# Shaping a minibinder against a Clostridiaceae hydrogenase chaperone

A cysteine directly after the initial methionine is the most distinctive residue of this site on the target, a HypC/HybG/HupF family hydrogenase formation chaperone from Clostridiaceae. It lies in an N-terminal loop, which shares the site with several strands and a helix.

Target sequence: MCLAIPAKIINIDGDYAAVDIMGLESSVNIQLIEKVNVGDYILVHAGCGIQKIDINYFNYLQEVLKEAINSEDSYEG

Starting binder: ESVVMRFFKFLIRQILDGAMDAKEFKRKRKEFEDYAEEIAEEEGDEAARDRALRMIDKFEELFDEAAEGSSPFFAAA

Predicted structure:
Amino acid sequence: MCLAIPAKIINIDGDYAAVDIMGLESSVNIQLIEKVNVGDYILVHAGCGIQKIDINYFNYLQEVLKEAINSEDSYEG
Amino acid sequence: ESVVMRFFKFLIRQILDGAMDAKEFKRKRKEFEDYAEEIAEEEGDEAARDRALRMIDKFEELFDEAAEGSSPFFAAA
Repeated sequence: MCLAIPAKIINIDGDYAAVDIMGLESSVNIQLIEKVNVGDYILVHAGCGIQKIDINYFNYLQEVLKEAINSEDSYEG
Repeated sequence: ESVVMRFFKFLIRQILDGAMDAKEFKRKRKEFEDYAEEIAEEEGDEAARDRALRMIDKFEELFDEAAEGSSPFFAAA
């Protein structure tokens, strides 16, 4: 079982796509996904896009990532 | 760009480029902690060190939850 990262496709060049992950741009292999377009949302694992996801799921996962970054809410009394 | 965002991008890059699961994340945890300390020390920002270490804890928790199928963040096969 692995953690999959939500990403937005910003450019496609052959078998690879440039994706955006909250400001981080990376190149991922998209050979496993059929019919992807710029602007689509995908899950990425091990440098590969593994499935397309809809915007609602993408937004939900992105909110989880934002909470991991901004998790300052610890009761440290 | 803040130390916290630099560290977040570093972690995401590690996850994207490698076949990382809960066990691999735990094995590499010390390397992540060392890097967080290095960049926080370079910037003279002890508070950012603390936040980066908490981010590591949050990602480890996410990996553990994904491994058990209890997180929305897992890549189910």

All structures and shifts in binding described here are computed by a model that assesses predicted interfaces, and none is measured. The 77-residue binder initially meets the target through helix 1, helix 3 and a C-terminal loop. Each round alters the parent sequence, meaning the best design up to that point.

## Round 1: L16E/F63K

Predicted affinity decreases with L16E/F63K. In the parent sequence, L16 of helix 1 rests against target I5, I21 and V44 and forms a backbone hydrogen bond with target G47, while F63 of helix 3 meets target L3. The variant cannot be placed reliably on the target. Burying charges on these nonpolar surfaces is probably costly, although the two changes cannot be separated.

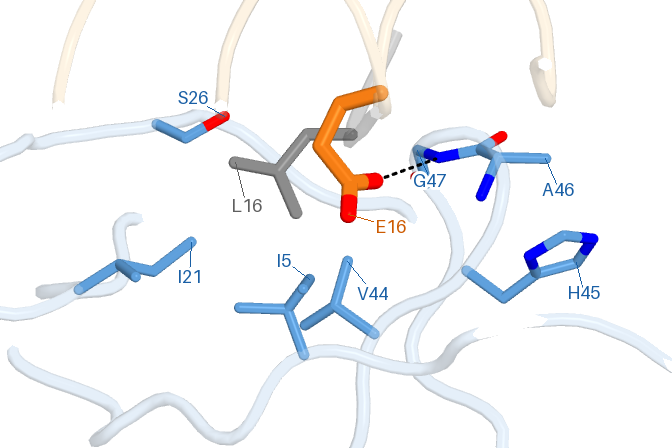
L16E is shown with target I5, I21, V44 and G47, with the old side chain gray, the new one orange and target residues blue. Throughout, dashed lines are the polar contacts of just the one model drawn; a bond that most other predictions lack is treated as absent in the text.

## Round 2: K9E

K9E comes out behind in the prediction. The helix 1 lysine lies across target G23 and L24, whereas glutamate reaches only L24, and binder M5 loses target I69. The shorter, acidic side chain may cover this edge of the site less well.

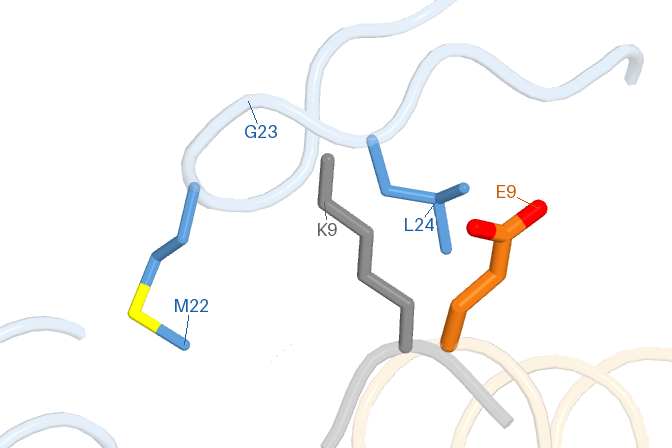
K9E is shown beside target M22, G23 and L24.

## Round 3: F8L/A75L

With F8L/A75L, predicted affinity is lower. Leucine at position 8 in helix 1 still touches target M22 and I69, but loop position 75 gives up its backbone hydrogen bond to target C2, and binder M5 parts from target I69. Either change could be responsible.

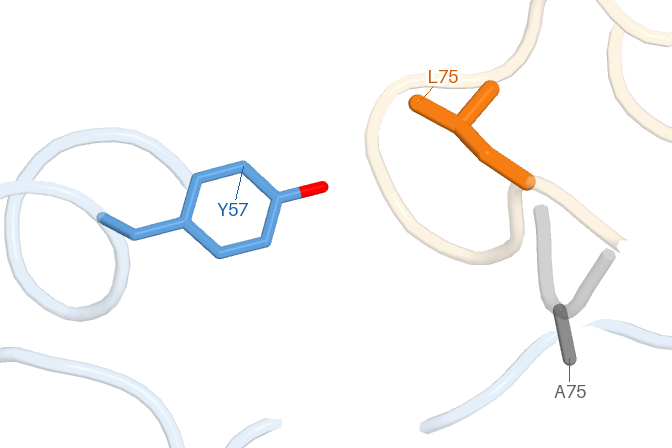
A75L is shown with target Y57, the old binder superimposed on the new pose.

## Round 4: A19P/F32Y/S70E/F74L

A19P/F32Y/S70E/F74L leaves predicted affinity about the same, so the starting design remains the parent sequence. In the binder's loops, P19 settles against target A46, and position 74 trades a glancing contact with target C2 for packing against M1. Positions 32 and 70 make no lasting contact. A hydrogen bond from the binder's A76 backbone to target Q51 appears, while the A75 bond to target C2 and the F59 contact with target L3 disappear. These gains and losses may cancel.

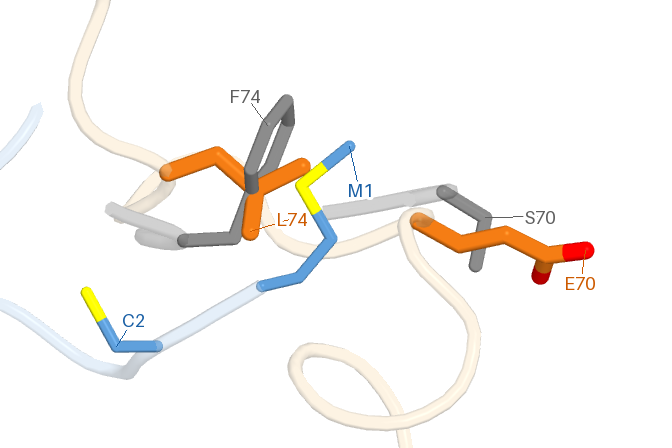
F74L and S70E are shown with target M1 and C2.

## Round 5: F73L/F74P

Predicted affinity increases greatly with F73L/F74P, which becomes the parent sequence. L73 keeps the phenylalanine's contacts with target L3, L61, V64 and L65, though not P6. The backbone hydrogen bond to target A4 passes from position 73 to P74, which also nestles against target A4, L43 and L61. Likewise, the bond to target C2 passes from binder A75 to A76.

The loop's pairing with the target has thus slipped by one residue. Proline restricts its own backbone and may stabilize this register, but its effect is not isolated from that of L73.

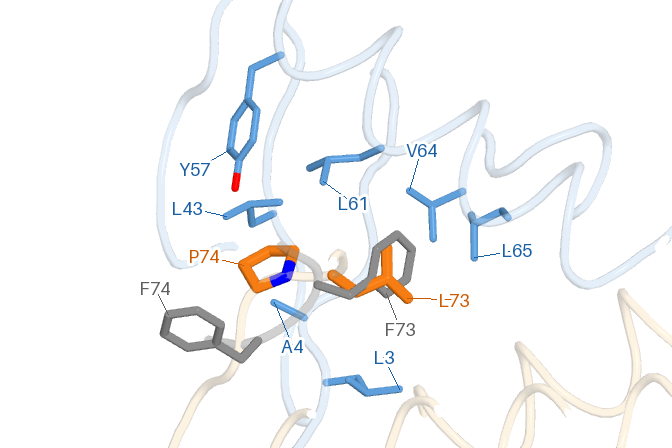
F73L and F74P are shown among target L3, A4, L43, L61, V64 and L65.

## Round 6: F59Y

F59Y is far less likely to bind, by the model. Either ring at this helix 3 position contacts target L65 and A68, and the only loss is the packing of binder P74 against target A4. The contacts do not explain so large a drop, though a hydroxyl may be poorly tolerated in these nonpolar surroundings.

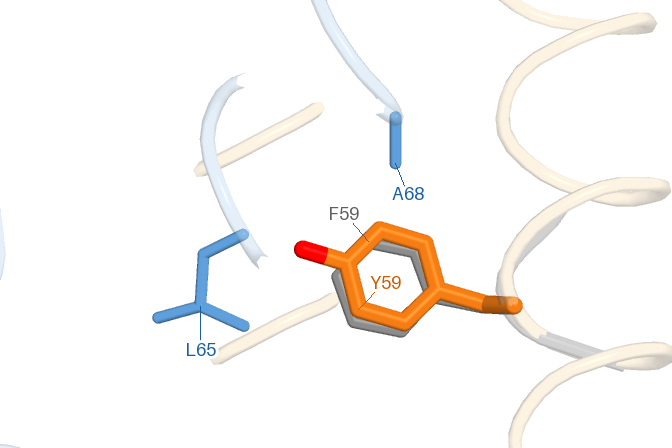
F59Y is shown beside target L65 and A68.

## Round 7: A76F

A76F comes out ahead in the prediction and is carried forward. The loop alanine touches target H45 and pairs through its backbone with target C2. Phenylalanine preserves both interactions and also reaches target A4, L43 and I50, while binder P74 stops packing against A4. A larger nonpolar side chain probably covers this patch better than a methyl group.

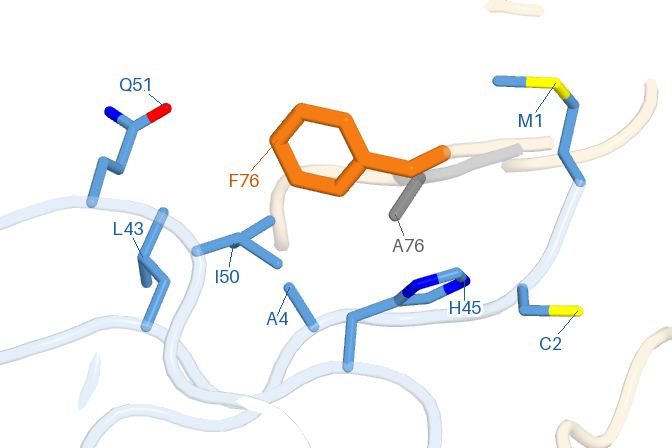
A76F is shown with target C2, A4, L43, H45 and I50.

## Round 8: F7L

Predicted affinity is essentially unchanged by F7L, and the parent sequence stays. Although position 7 belongs to helix 1, neither side chain engages the target consistently.

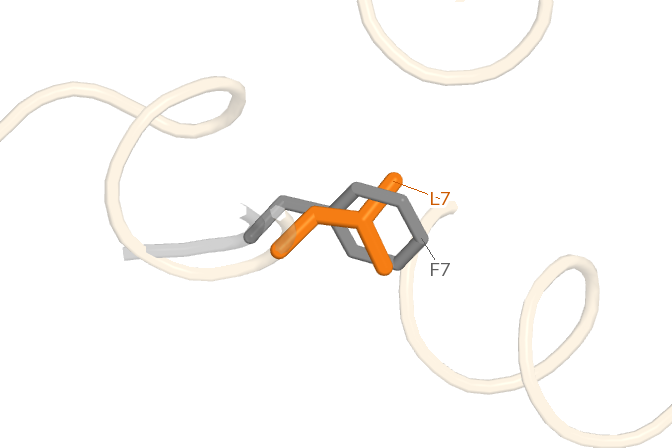
F7L is shown with no target residue near enough to draw.

## Round 9: I39L

I39L comes out level in the prediction and is not kept. It exchanges similar nonpolar residues in helix 2, and neither has a stable target contact.

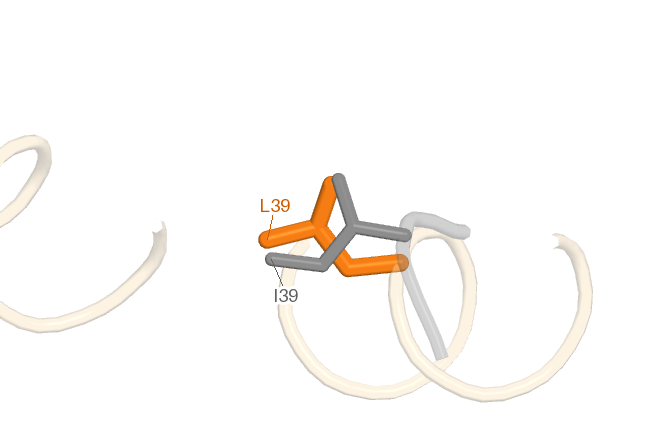
I39L is shown with no target residue within drawing range.

## Round 10: K9G

Predicted affinity is lower for K9G. In the current parent sequence, lysine lies along target G23 and L24 and donates a hydrogen bond to the G23 backbone. Glycine only grazes L24, and binder M5 again loses target I69. Together with K9E, this suggests that lysine's reach matters, and glycine may also loosen the helix.

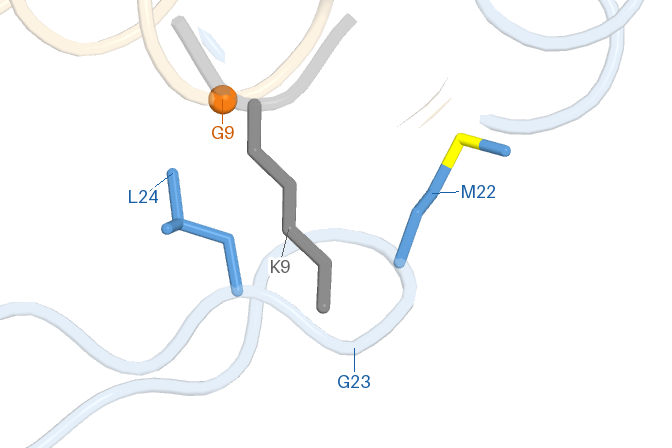
K9G is shown next to target M22, G23 and L24.

## Round 11: P72Y

P72Y makes the binder less likely to bind, by the model. Both residues touch target V64 from the C-terminal loop, so the contacts offer no explanation. Proline may help by limiting the loop's flexibility.

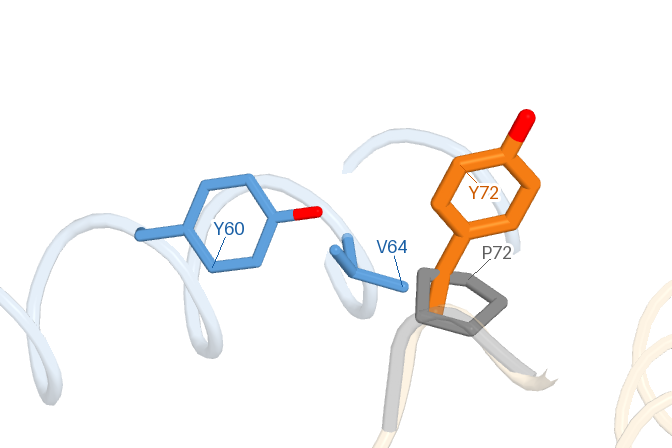
P72Y is shown with target Y60 and V64.

## Round 12: P74L/F76A

Predicted affinity decreases sharply with P74L/F76A. The backbone hydrogen bonds to target A4 and C2 vanish, along with these positions' packing against target L43, L61, H45 and I50. New contacts from binder L62 and P72 evidently do not compensate. Since alanine at position 76 pairs with target C2 in round 5, when P74 is present, losing the proline probably contributes to the loop's release.

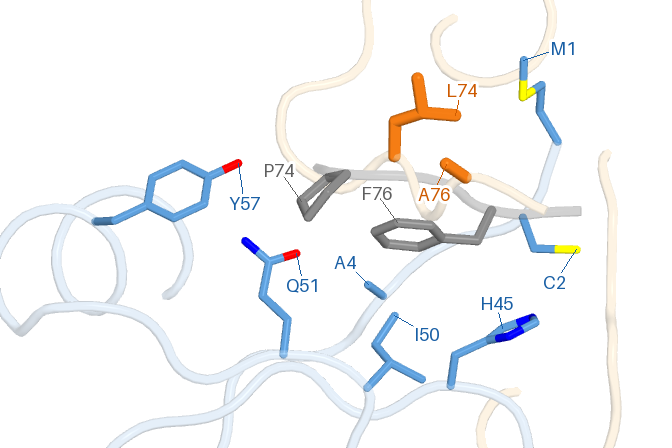
P74L and F76A are shown with target M1, C2, A4, H45 and I50.

## Round 13: F8Y

F8Y falls behind the parent sequence in the prediction. Tyrosine retains the contacts with target M22 and I69 and adds hydrogen bonds to the backbone of target I21 and M22. However, binder M5 loses target I69, and binder I12 loses target I5. Accommodating the hydroxyl may shift helix 1, costing more in packing than the bonds return.

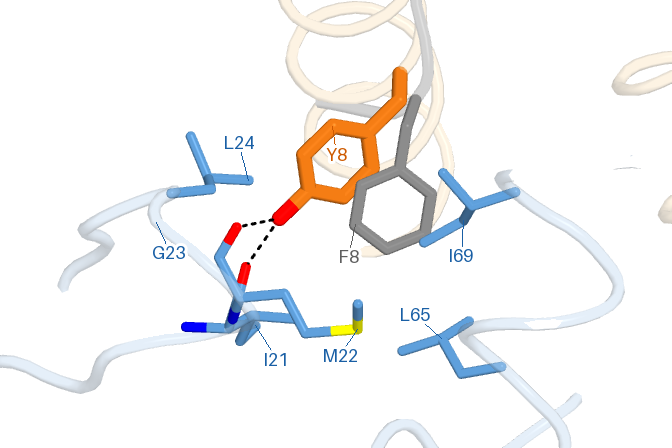
F8Y is shown among target I21, M22, L65 and I69.

## Round 14: F76V

Predicted affinity holds roughly steady with F76V, and the parent sequence keeps phenylalanine. Valine maintains the backbone bond to target C2 and the contacts with A4 and H45, but misses L43 and I50. Elsewhere, binder A66 gains target L3 and binder L73 gains target L65. An aromatic ring therefore seems dispensable here.

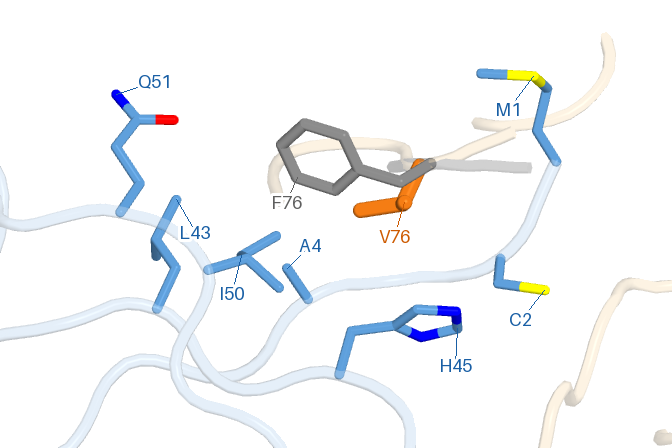
F76V is shown beside target C2, A4, L43, H45 and I50.

## Round 15: R13I/R54K

R13I/R54K makes little difference to predicted affinity and is not retained. In helix 1, position 13 exchanges a hydrogen bond to the target E25 backbone for packing against target L24. In helix 3, R54 only brushes target S71 and E72, whereas lysine forms a salt bridge with target D73. Binder I12 also loses target I5, so the trades may balance.

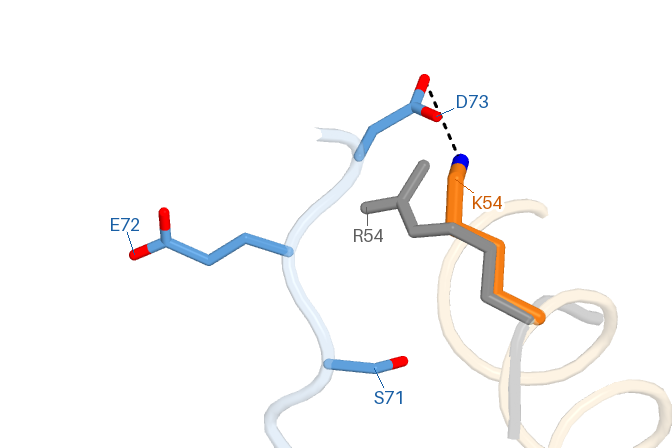
R54K is shown with target S71, E72 and D73.

## Round 16: F7L/K28R/M55L/E68S

Predicted affinity is higher with F7L/K28R/M55L/E68S, and all four changes enter the parent sequence. In helix 3, M55 touches target I69, while leucine spans both A68 and I69. Binder V4 also gains target I69, although binder F59 leaves target L65 and A68. Positions 7, 28 and 68 of the binder have no persistent target contact, and F7L alone is neutral. M55L is thus the most plausible contributor, but no variant tests it separately.

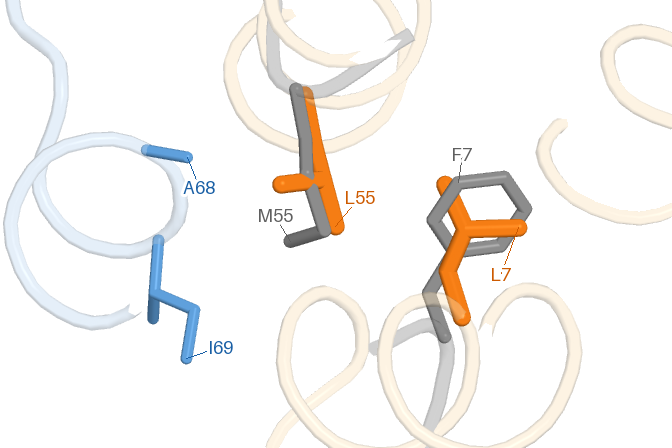
M55L and F7L are shown with target A68 and I69.

## Round 17: F8L/L16I/R54K/P74V

F8L/L16I/R54K/P74V comes out far behind in the prediction. Binder I16 reproduces the leucine's contacts, but L8 loses target L65, and K54 lacks the hydrogen bond that arginine now makes to the target S71 backbone. V74 touches only target M1, giving up the backbone bond to A4 and the packing against L43 and L61. Binder V4, M5 and I12 also lose contacts. The disruption at position 74 echoes round 12, though the decrease cannot be assigned to one change.

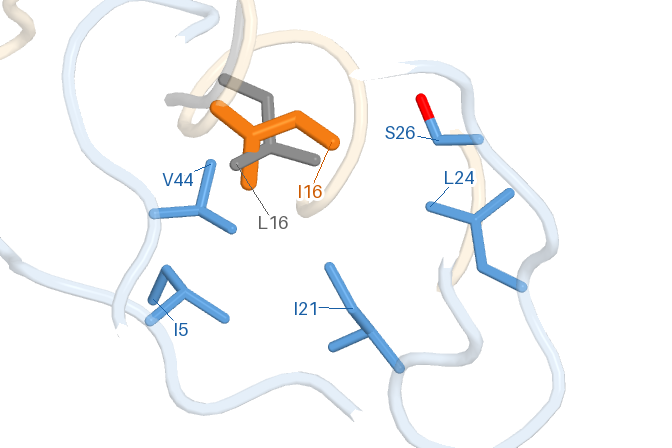
L16I is shown among target I5, I21, L24, S26 and V44.

## What the target asks of a binder

The best design is that of round 16, which carries F7L/K28R/M55L/E68S/F73L/F74P/A76F. Its predicted affinity is far higher than that of the starting binder, and its interface is modelled with confidence.

Final binder: ESVVMRLFKFLIRQILDGAMDAKEFKRRRKEFEDYAEEIAEEEGDEAARDRALRLIDKFEELFDEAASGSSPLPAFA

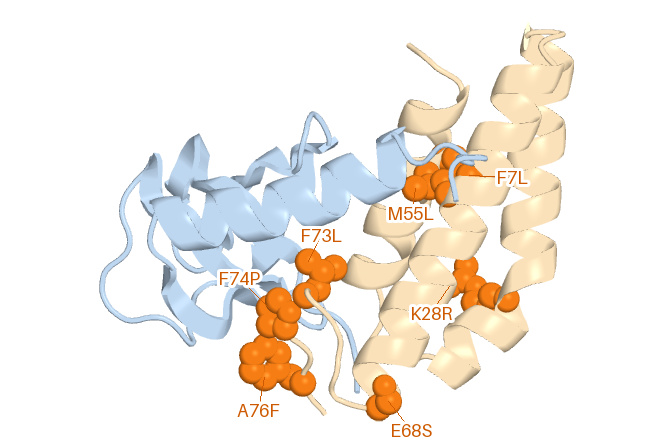
The final complex is shown with the target pale blue, the binder pale orange and side chains that differ from the start as orange spheres.

The predictions favor a C-terminal loop that pairs its backbone with target A4 and C2 through binder positions 74 and 76. The preferred loop has proline at 72, the combination of L73 and P74 against target L3, L43 and L61, and a nonpolar residue larger than alanine at 76, where phenylalanine and valine perform similarly.

They also favor a nonpolar face on helix 1, with F8 against target M22 and I69, and I12 and L16 over target I5 and I21, edged by lysine at position 9. From helix 3, L55 meets target A68 and I69 and F63 meets target L3, while position 59 fares better as phenylalanine than as tyrosine.

The model disfavors adding a hydroxyl to binder F8 or F59, placing glutamate or glycine at 9, and placing tyrosine at 72. Combinations that remove P74, include F8L, or put charges at 16 and 63 also lower predicted affinity. Overall, the predictions favor preserving backbone pairing and nonpolar packing over adding polar contacts at their expense.